# Editing a nanobody against a molybdopterin synthase subunit

The surface this nanobody covered combined a helix rich in charged side chains with neighbouring strands and loops that offered hydrophobic ones. It belonged to the molybdopterin synthase sulfur carrier subunit from Nostocales.

Target sequence: MSKSAITVTVKLFAAYQEAFKVSELVLEFPNSMPVKAVCDRLIAEHPELSQWRDITRFGINLIFVEPDTLLQDGDEVVLIPPVSGG

Starting nanobody: DVQLVESGGGLVQPGGSLRLSCAASGFTSSILIMGWFRQAPGKEREFIGGILIVLGSEYYAVSVKGRFTISRDNSKNTLYLQMNSLRPEDTAVYYCAADVIIGGSALDTEVYWGQGTLVTVSS

This is the structural model for those sequences.
Amino acid sequence: MSKSAITVTVKLFAAYQEAFKVSELVLEFPNSMPVKAVCDRLIAEHPELSQWRDITRFGINLIFVEPDTLLQDGDEVVLIPPVSGG
Amino acid sequence: DVQLVESGGGLVQPGGSLRLSCAASGFTSSILIMGWFRQAPGKEREFIGGILIVLGSEYYAVSVKGRFTISRDNSKNTLYLQMNSLRPEDTAVYYCAADVIIGGSALDTEVYWGQGTLVTVSS
Repeated sequence: MSKSAITVTVKLFAAYQEAFKVSELVLEFPNSMPVKAVCDRLIAEHPELSQWRDITRFGINLIFVEPDTLLQDGDEVVLIPPVSGG
Repeated sequence: DVQLVESGGGLVQPGGSLRLSCAASGFTSSILIMGWFRQAPGKEREFIGGILIVLGSEYYAVSVKGRFTISRDNSKNTLYLQMNSLRPEDTAVYYCAADVIIGGSALDTEVYWGQGTLVTVSS
């Protein structure tokens, strides 16, 4: 069995961008993980972001999605905390 | 050698229960995520449930929520899947996967898969 994984691009704004000092990350996941796992994975690296966990909205490919929506290979994920200006 | 070995599969009647195990061995780096996936013949591999180890966050597919429970034995590096109220539609090969930190950061990981264990739900 060869490895089977997906790659997603994560666009970072506001507190997430400030914590990571970049506007974009590329992450690898096992196939079909839910999008909320992206947020939890970023919190694992920067625990101070946990304050935003329950109020972050998710976008995939320019469409707002439910947190349980499954990732697909090549997805562009956006984490949208409530303090991001419109 | 890095290995994930699933066990506990078998034949079970509808409405029955089964507990799968995934033993992880040979990992010198931290495991970030462990998860269960399944694949029925002719179908895409489907996410079942998973856990982000450091935060304890658990994730479940809608199709199994309330019927399947993930747990982990901290002392043995073993992930479990308790499957209750089994249905014929749950018949599949069940795979364990691990997303492992390789570069000292939760942003730099590599995915490993087990070989799978067959679960057949049939009367």

Every structure and binding effect described here was predicted by computation, and none was measured. Residues are numbered sequentially along each chain, without an antibody numbering scheme. The edits fell in the nanobody's binding loops, CDR1 to CDR3, and each candidate was compared with the template, the best design up to that point.

## Threonine in place of Asp99, proline in place of Ala106

Introducing these two CDR3 edits decreased predicted affinity. They removed a charge and stiffened the backbone, but neither template nor candidate could be placed reliably on the target, so no contact explained the decline.

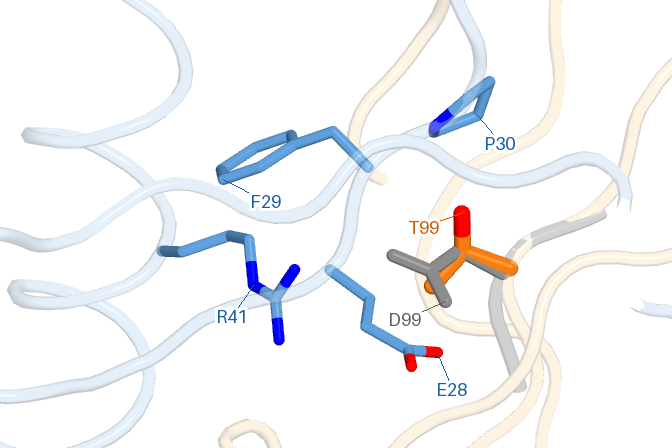
Threonine in place of Asp99 near target Pro30 and Arg41, with the old side chain gray, the new one orange and target residues blue. These views use one predicted model apiece and draw its polar contacts as dashes; a bond that most other predictions lack is treated as absent in the text.

## Arginine in place of Ser105

For this CDR3 variant, computed affinity fell relative to the template. A small hydroxyl side chain became long and positive, with no dependable model to show what it met.

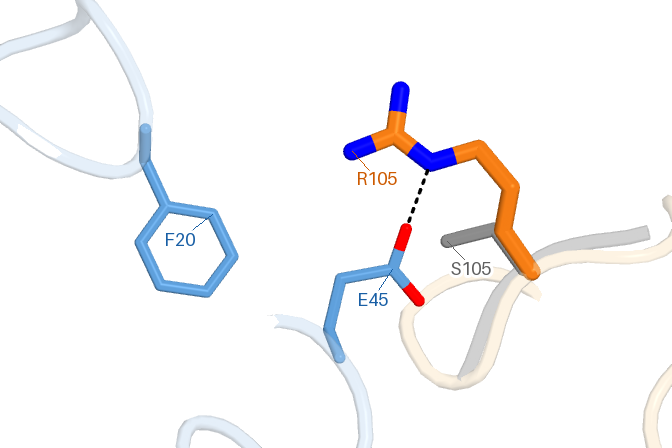
Arginine in place of Ser105, with target Phe20 and Glu45.

## Aspartate in place of Ala106, tyrosine in place of Leu107

With both edits in CDR3, affinity was expected to decrease. The binding geometry remained uncertain, and the added charge could not be judged apart from the added ring.

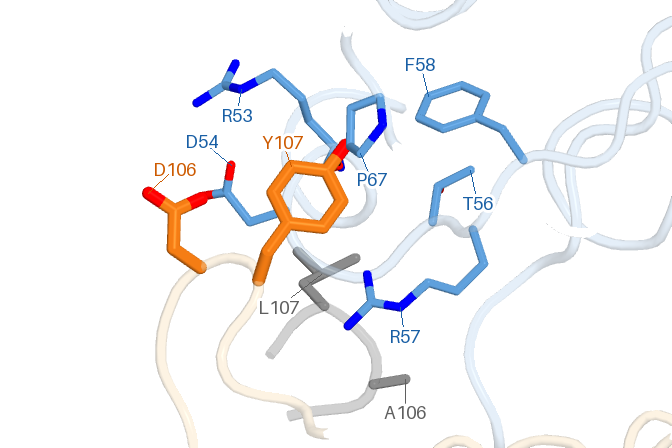
Aspartate and tyrosine in place of Ala106 and Leu107 near target Arg53, Arg57 and Phe58, with the old binder laid onto the new pose.

## Asparagine in place of both Tyr59 and Ala106

When these asparagines entered CDR2 and CDR3, the modelled complex was weaker. No trustworthy arrangement emerged to implicate either one.

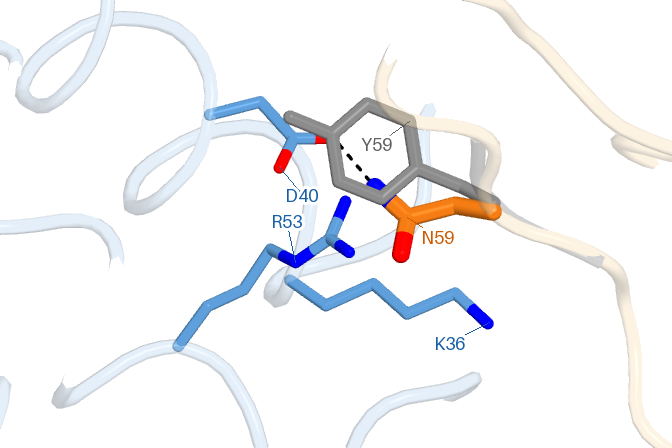
Asparagine in place of Tyr59 near target Lys36, Asp40 and Arg53, with the old binder laid onto the new pose.

## Serine in place of Leu107

The story with this variant was that it bound worse in the prediction. CDR3 gave up a hydrophobic side chain, though its contacts were too uncertain to interpret.

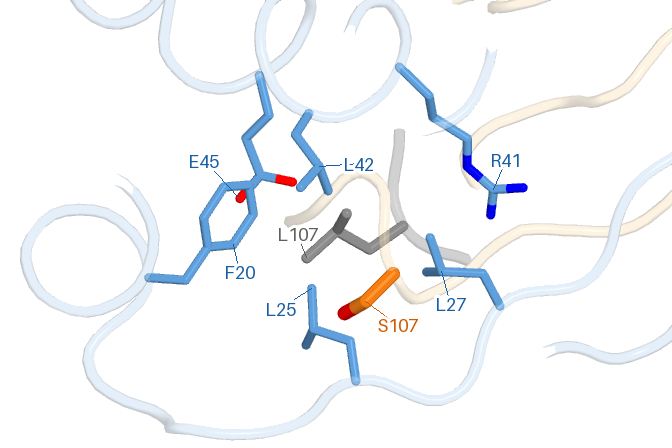
Serine in place of Leu107, with target Phe20, Leu25 and Leu27.

## Lysine in place of Thr109

Introducing lysine into CDR3 lowered predicted affinity. Without a settled position for the nanobody, the role of the extra positive charge stayed unclear.

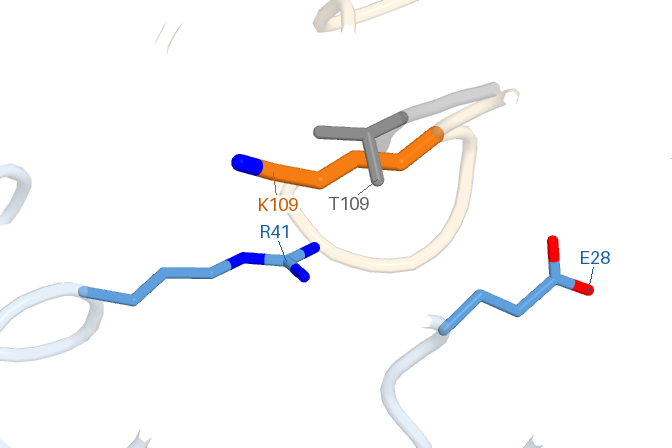
Lysine in place of Thr109, with target Glu28 and Arg41.

## Leucine in place of Tyr59

For this CDR2 variant, modelled affinity dropped. Leucine lacked tyrosine's ring and hydroxyl, but no reliable contacts accounted for the result. The starting design remained the template.

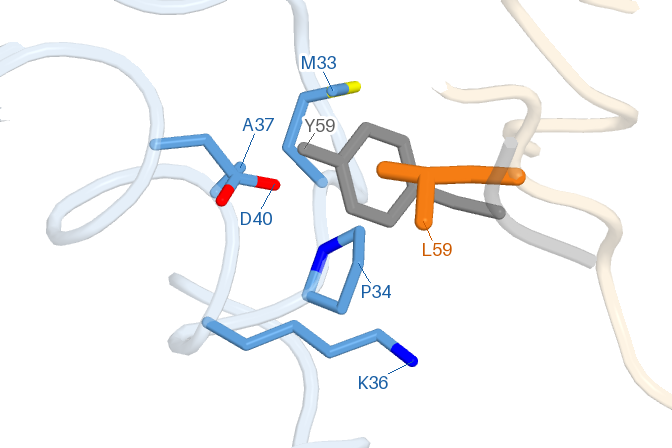
Leucine in place of Tyr59, with target Met33, Pro34 and Asp40.

## Serine in place of both Val54 and Ala106

Given these two serines, affinity was expected to increase greatly, and the nanobody now took up a well-defined position. In CDR3, Ser106 made backbone hydrogen bonds with the target's Arg41 and Glu45, plus another hydrogen bond to Glu45. In CDR2, Ser54 only grazed target Ala44.

Ser106 plausibly helped fasten its loop to the target helix, but neither edit was tried alone, so the credit belonged to the pair. Both were carried forward in the new template.

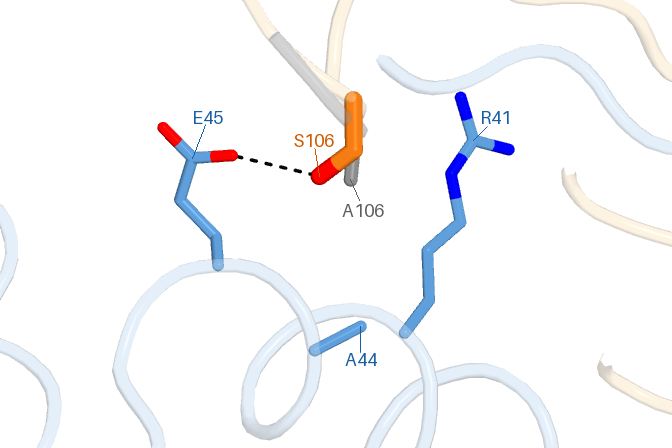
Serine in place of Ala106, with target Arg41, Ala44 and Glu45.

## Valine in place of Tyr59

When valine was introduced into CDR2, the predicted complex was far weaker and lost its defined arrangement. Tyr59 had rested against target Met33, Pro34, Lys36 and Ala37 while hydrogen bonding to Asp40. Valine probably could not supply that mix of broad surface and polar tip, which the earlier leucine and asparagine also lacked.

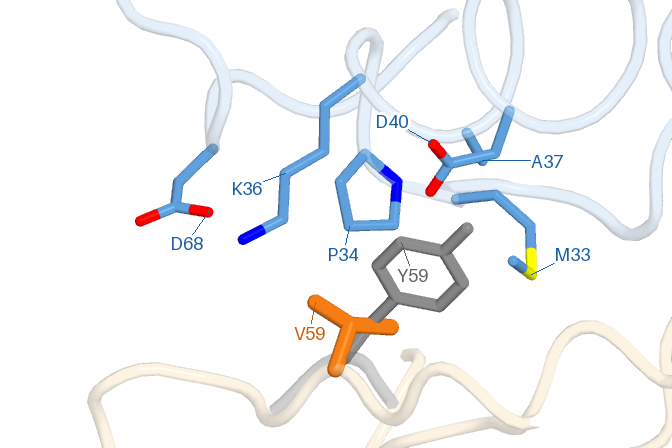
Valine in place of Tyr59 near target Met33, Pro34 and Asp40, with the variant laid onto the template's pose.

## Tyrosine in place of Leu55, alanine in place of Asp99

The upshot for this pair was much worse predicted binding, with no clear placement. Leu55 in CDR2 had leaned on target Asp40 and Ile43, while Asp99 in CDR3 had touched target Pro30 and formed a salt bridge with Arg41. Extra bulk at the first site, a shortened side chain at the second, or both could have been responsible.

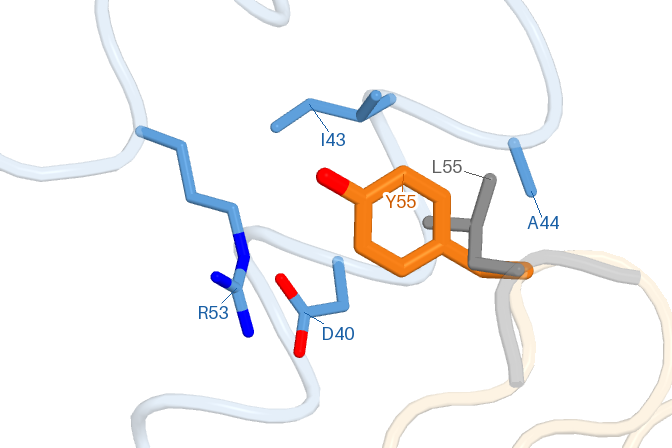
Tyrosine in place of Leu55, with target Asp40 and Ile43.

## Tyrosine in place of Leu32, aspartate in place of Ser57

Introducing these edits sharply decreased computed affinity and left the geometry unresolved. Leu32 in CDR1 had lain against target Arg41, and Ser57 in CDR2 had hydrogen bonded to target Asp40 and Arg53. The new aspartate may have repelled Asp40, or the tyrosine may have crowded Arg41.

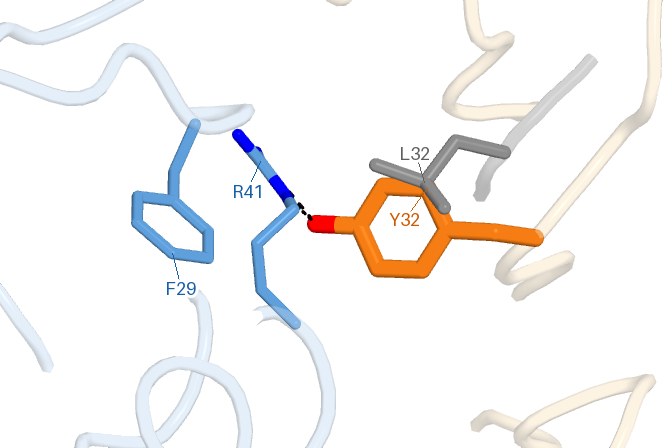
Tyrosine in place of Leu32, with target Phe29 and Arg41.

## Histidine in place of Asp99

For the histidine variant, predicted affinity fell steeply, and no convincing binding mode remained. Being mostly neutral, histidine could not replace aspartate's salt bridge to target Arg41, and its rigid, polar ring may have fitted too poorly near target Pro30 to compensate.

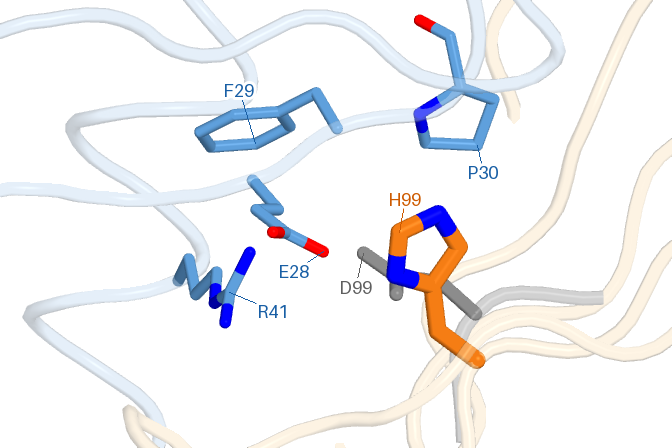
Histidine in place of Asp99, with target Pro30 and Arg41.

## Arginine in place of Leu32, isoleucine in place of Thr109

With these edits, affinity was expected to drop a long way, and the nanobody's position became uncertain. Both original residues had engaged target Arg41, Leu32 through packing and Thr109 through a hydrogen bond. Charge repulsion and the missing hydroxyl were possible causes that this candidate could not separate.

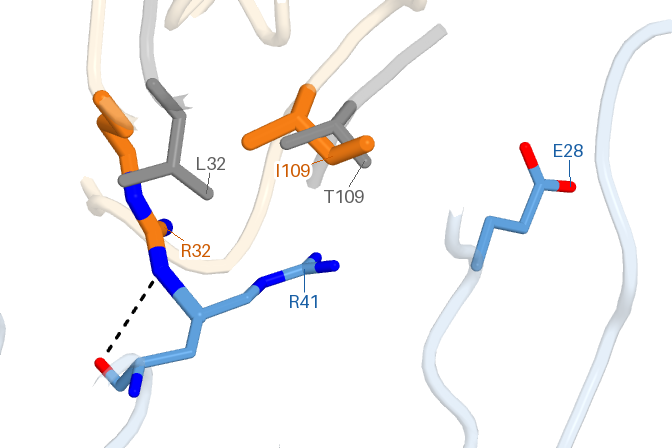
Arginine in place of Leu32 and isoleucine in place of Thr109, with target Glu28 and Arg41.

## Valine in place of Ile33, asparagine in place of Ser105

When both were introduced, the computed complex was much weaker and poorly defined. Ile33 in CDR1 had nestled against target Phe29 and Met33, and Ser105 had hydrogen bonded to target Glu45. Both edits were chemically mild, which suggested that at least one site was sensitive to side-chain size.

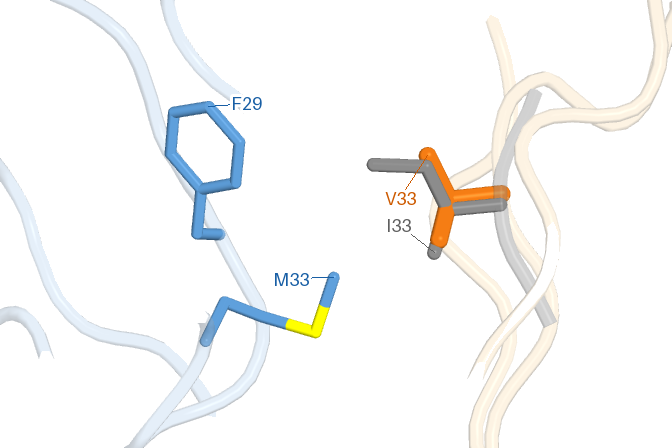
Valine in place of Ile33, with target Phe29 and Met33.

## Isoleucine in place of Ser57

Here the verdict was worse predicted binding. Isoleucine still touched target Asp40, but serine's hydrogen bonds to that residue and target Arg53 disappeared, and binder Leu55 lost its contact with Asp40. A small hydroxyl apparently suited this charged spot better than a branched hydrocarbon.

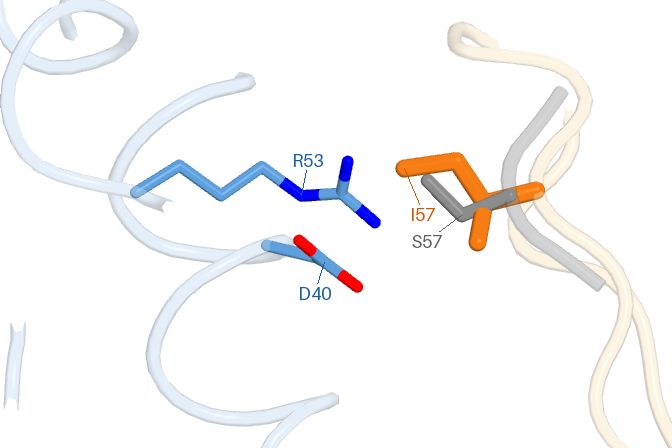
Isoleucine in place of Ser57, with target Asp40 and Arg53.

## Leucine in place of Val111

Introducing leucine late in CDR3 greatly reduced modelled affinity, leaving no credible placement. Val111 had fitted against target Ala5 and Pro30, where a longer, differently branched side chain may have lacked room.

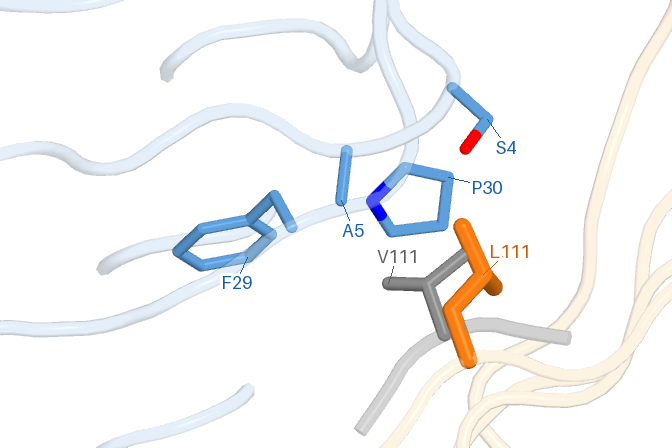
Leucine in place of Val111, with target Ala5 and Pro30.

## Leucine in place of Asp99

For this CDR3 variant, predicted affinity rose far above the template's. Leu99 packed against target Arg41, giving up aspartate's salt bridge to it and the contact with target Pro30. Binder Ile33 also gained contact with Arg41, while binder Thr109 lost its hydrogen bond there.

Arginine has a hydrocarbon stem as well as a charged tip. Leucine may have covered that stem while avoiding the cost of burying a charge, with a fit that histidine, and perhaps the smaller alanine and threonine, could not offer. The edit joined the template.

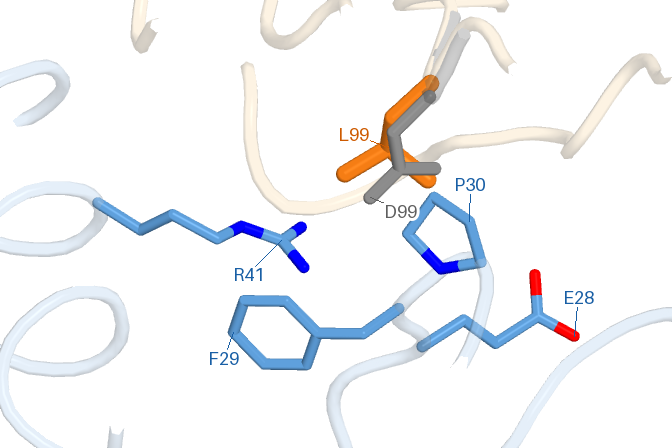
Leucine in place of Asp99, with target Phe29, Pro30 and Arg41.

## Arginine in place of Leu55

With arginine at this CDR2 site, affinity was expected to decrease. It kept leucine's contact with target Ile43 and traded Asp40 for Ala44, but brought a positive charge close to target Arg53. Binder Ser57 also lost its hydrogen bond to target Asp40. Repulsion and the broken bond probably both contributed.

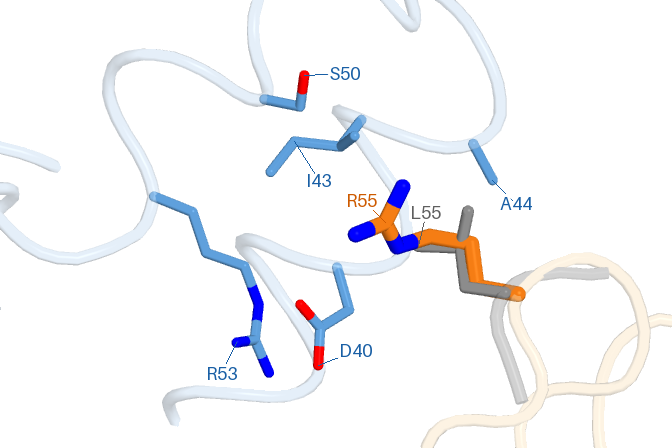
Arginine in place of Leu55, with target Asp40, Ile43, Ala44 and Arg53.

## The resulting design

The best design carried serine in place of both Val54 and Ala106, and leucine in place of Asp99. It was predicted to bind far better than the start, with a confidently modelled interface.

Final sequence: DVQLVESGGGLVQPGGSLRLSCAASGFTSSILIMGWFRQAPGKEREFIGGILISLGSEYYAVSVKGRFTISRDNSKNTLYLQMNSLRPEDTAVYYCAALVIIGGSSLDTEVYWGQGTLVTVSS

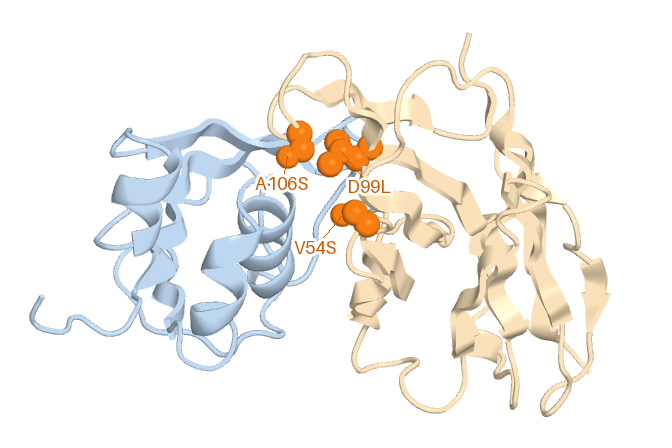
The whole final complex, with the target pale blue, the binder pale orange and the changed side chains as orange spheres.

## What this target wanted from a binder

The predictions favored aliphatic side chains around target Arg41, supplied by binder Leu32, Ile33, Leu52 and Leu99. For the target helix's acidic residues they favored hydroxyl-bearing partners: binder Ser105 and Ser106 at Glu45, and binder Ser57 and Tyr59 at Asp40. Tyr59 also spread its ring across the adjoining target loop.

Hydrophobic contacts surrounded this core in the model. Binder Leu55 met target Ile43, binder Leu107 covered target Phe20, Leu25 and Leu27, and binder Val111 sat against target Ala5 and Pro30. The unedited framework added packing from Phe37, Phe47 and Trp113, and a salt bridge from Lys65 to target Asp68.

On the binder, the predictions argued against shrinking Tyr59 or Leu107, enlarging Ser57 or Val111, and placing positive charge at positions 55, 105 or 109. At position 99 they disfavored histidine, and preferred a leucine lying against the target's arginine to an aspartate pairing with its charge.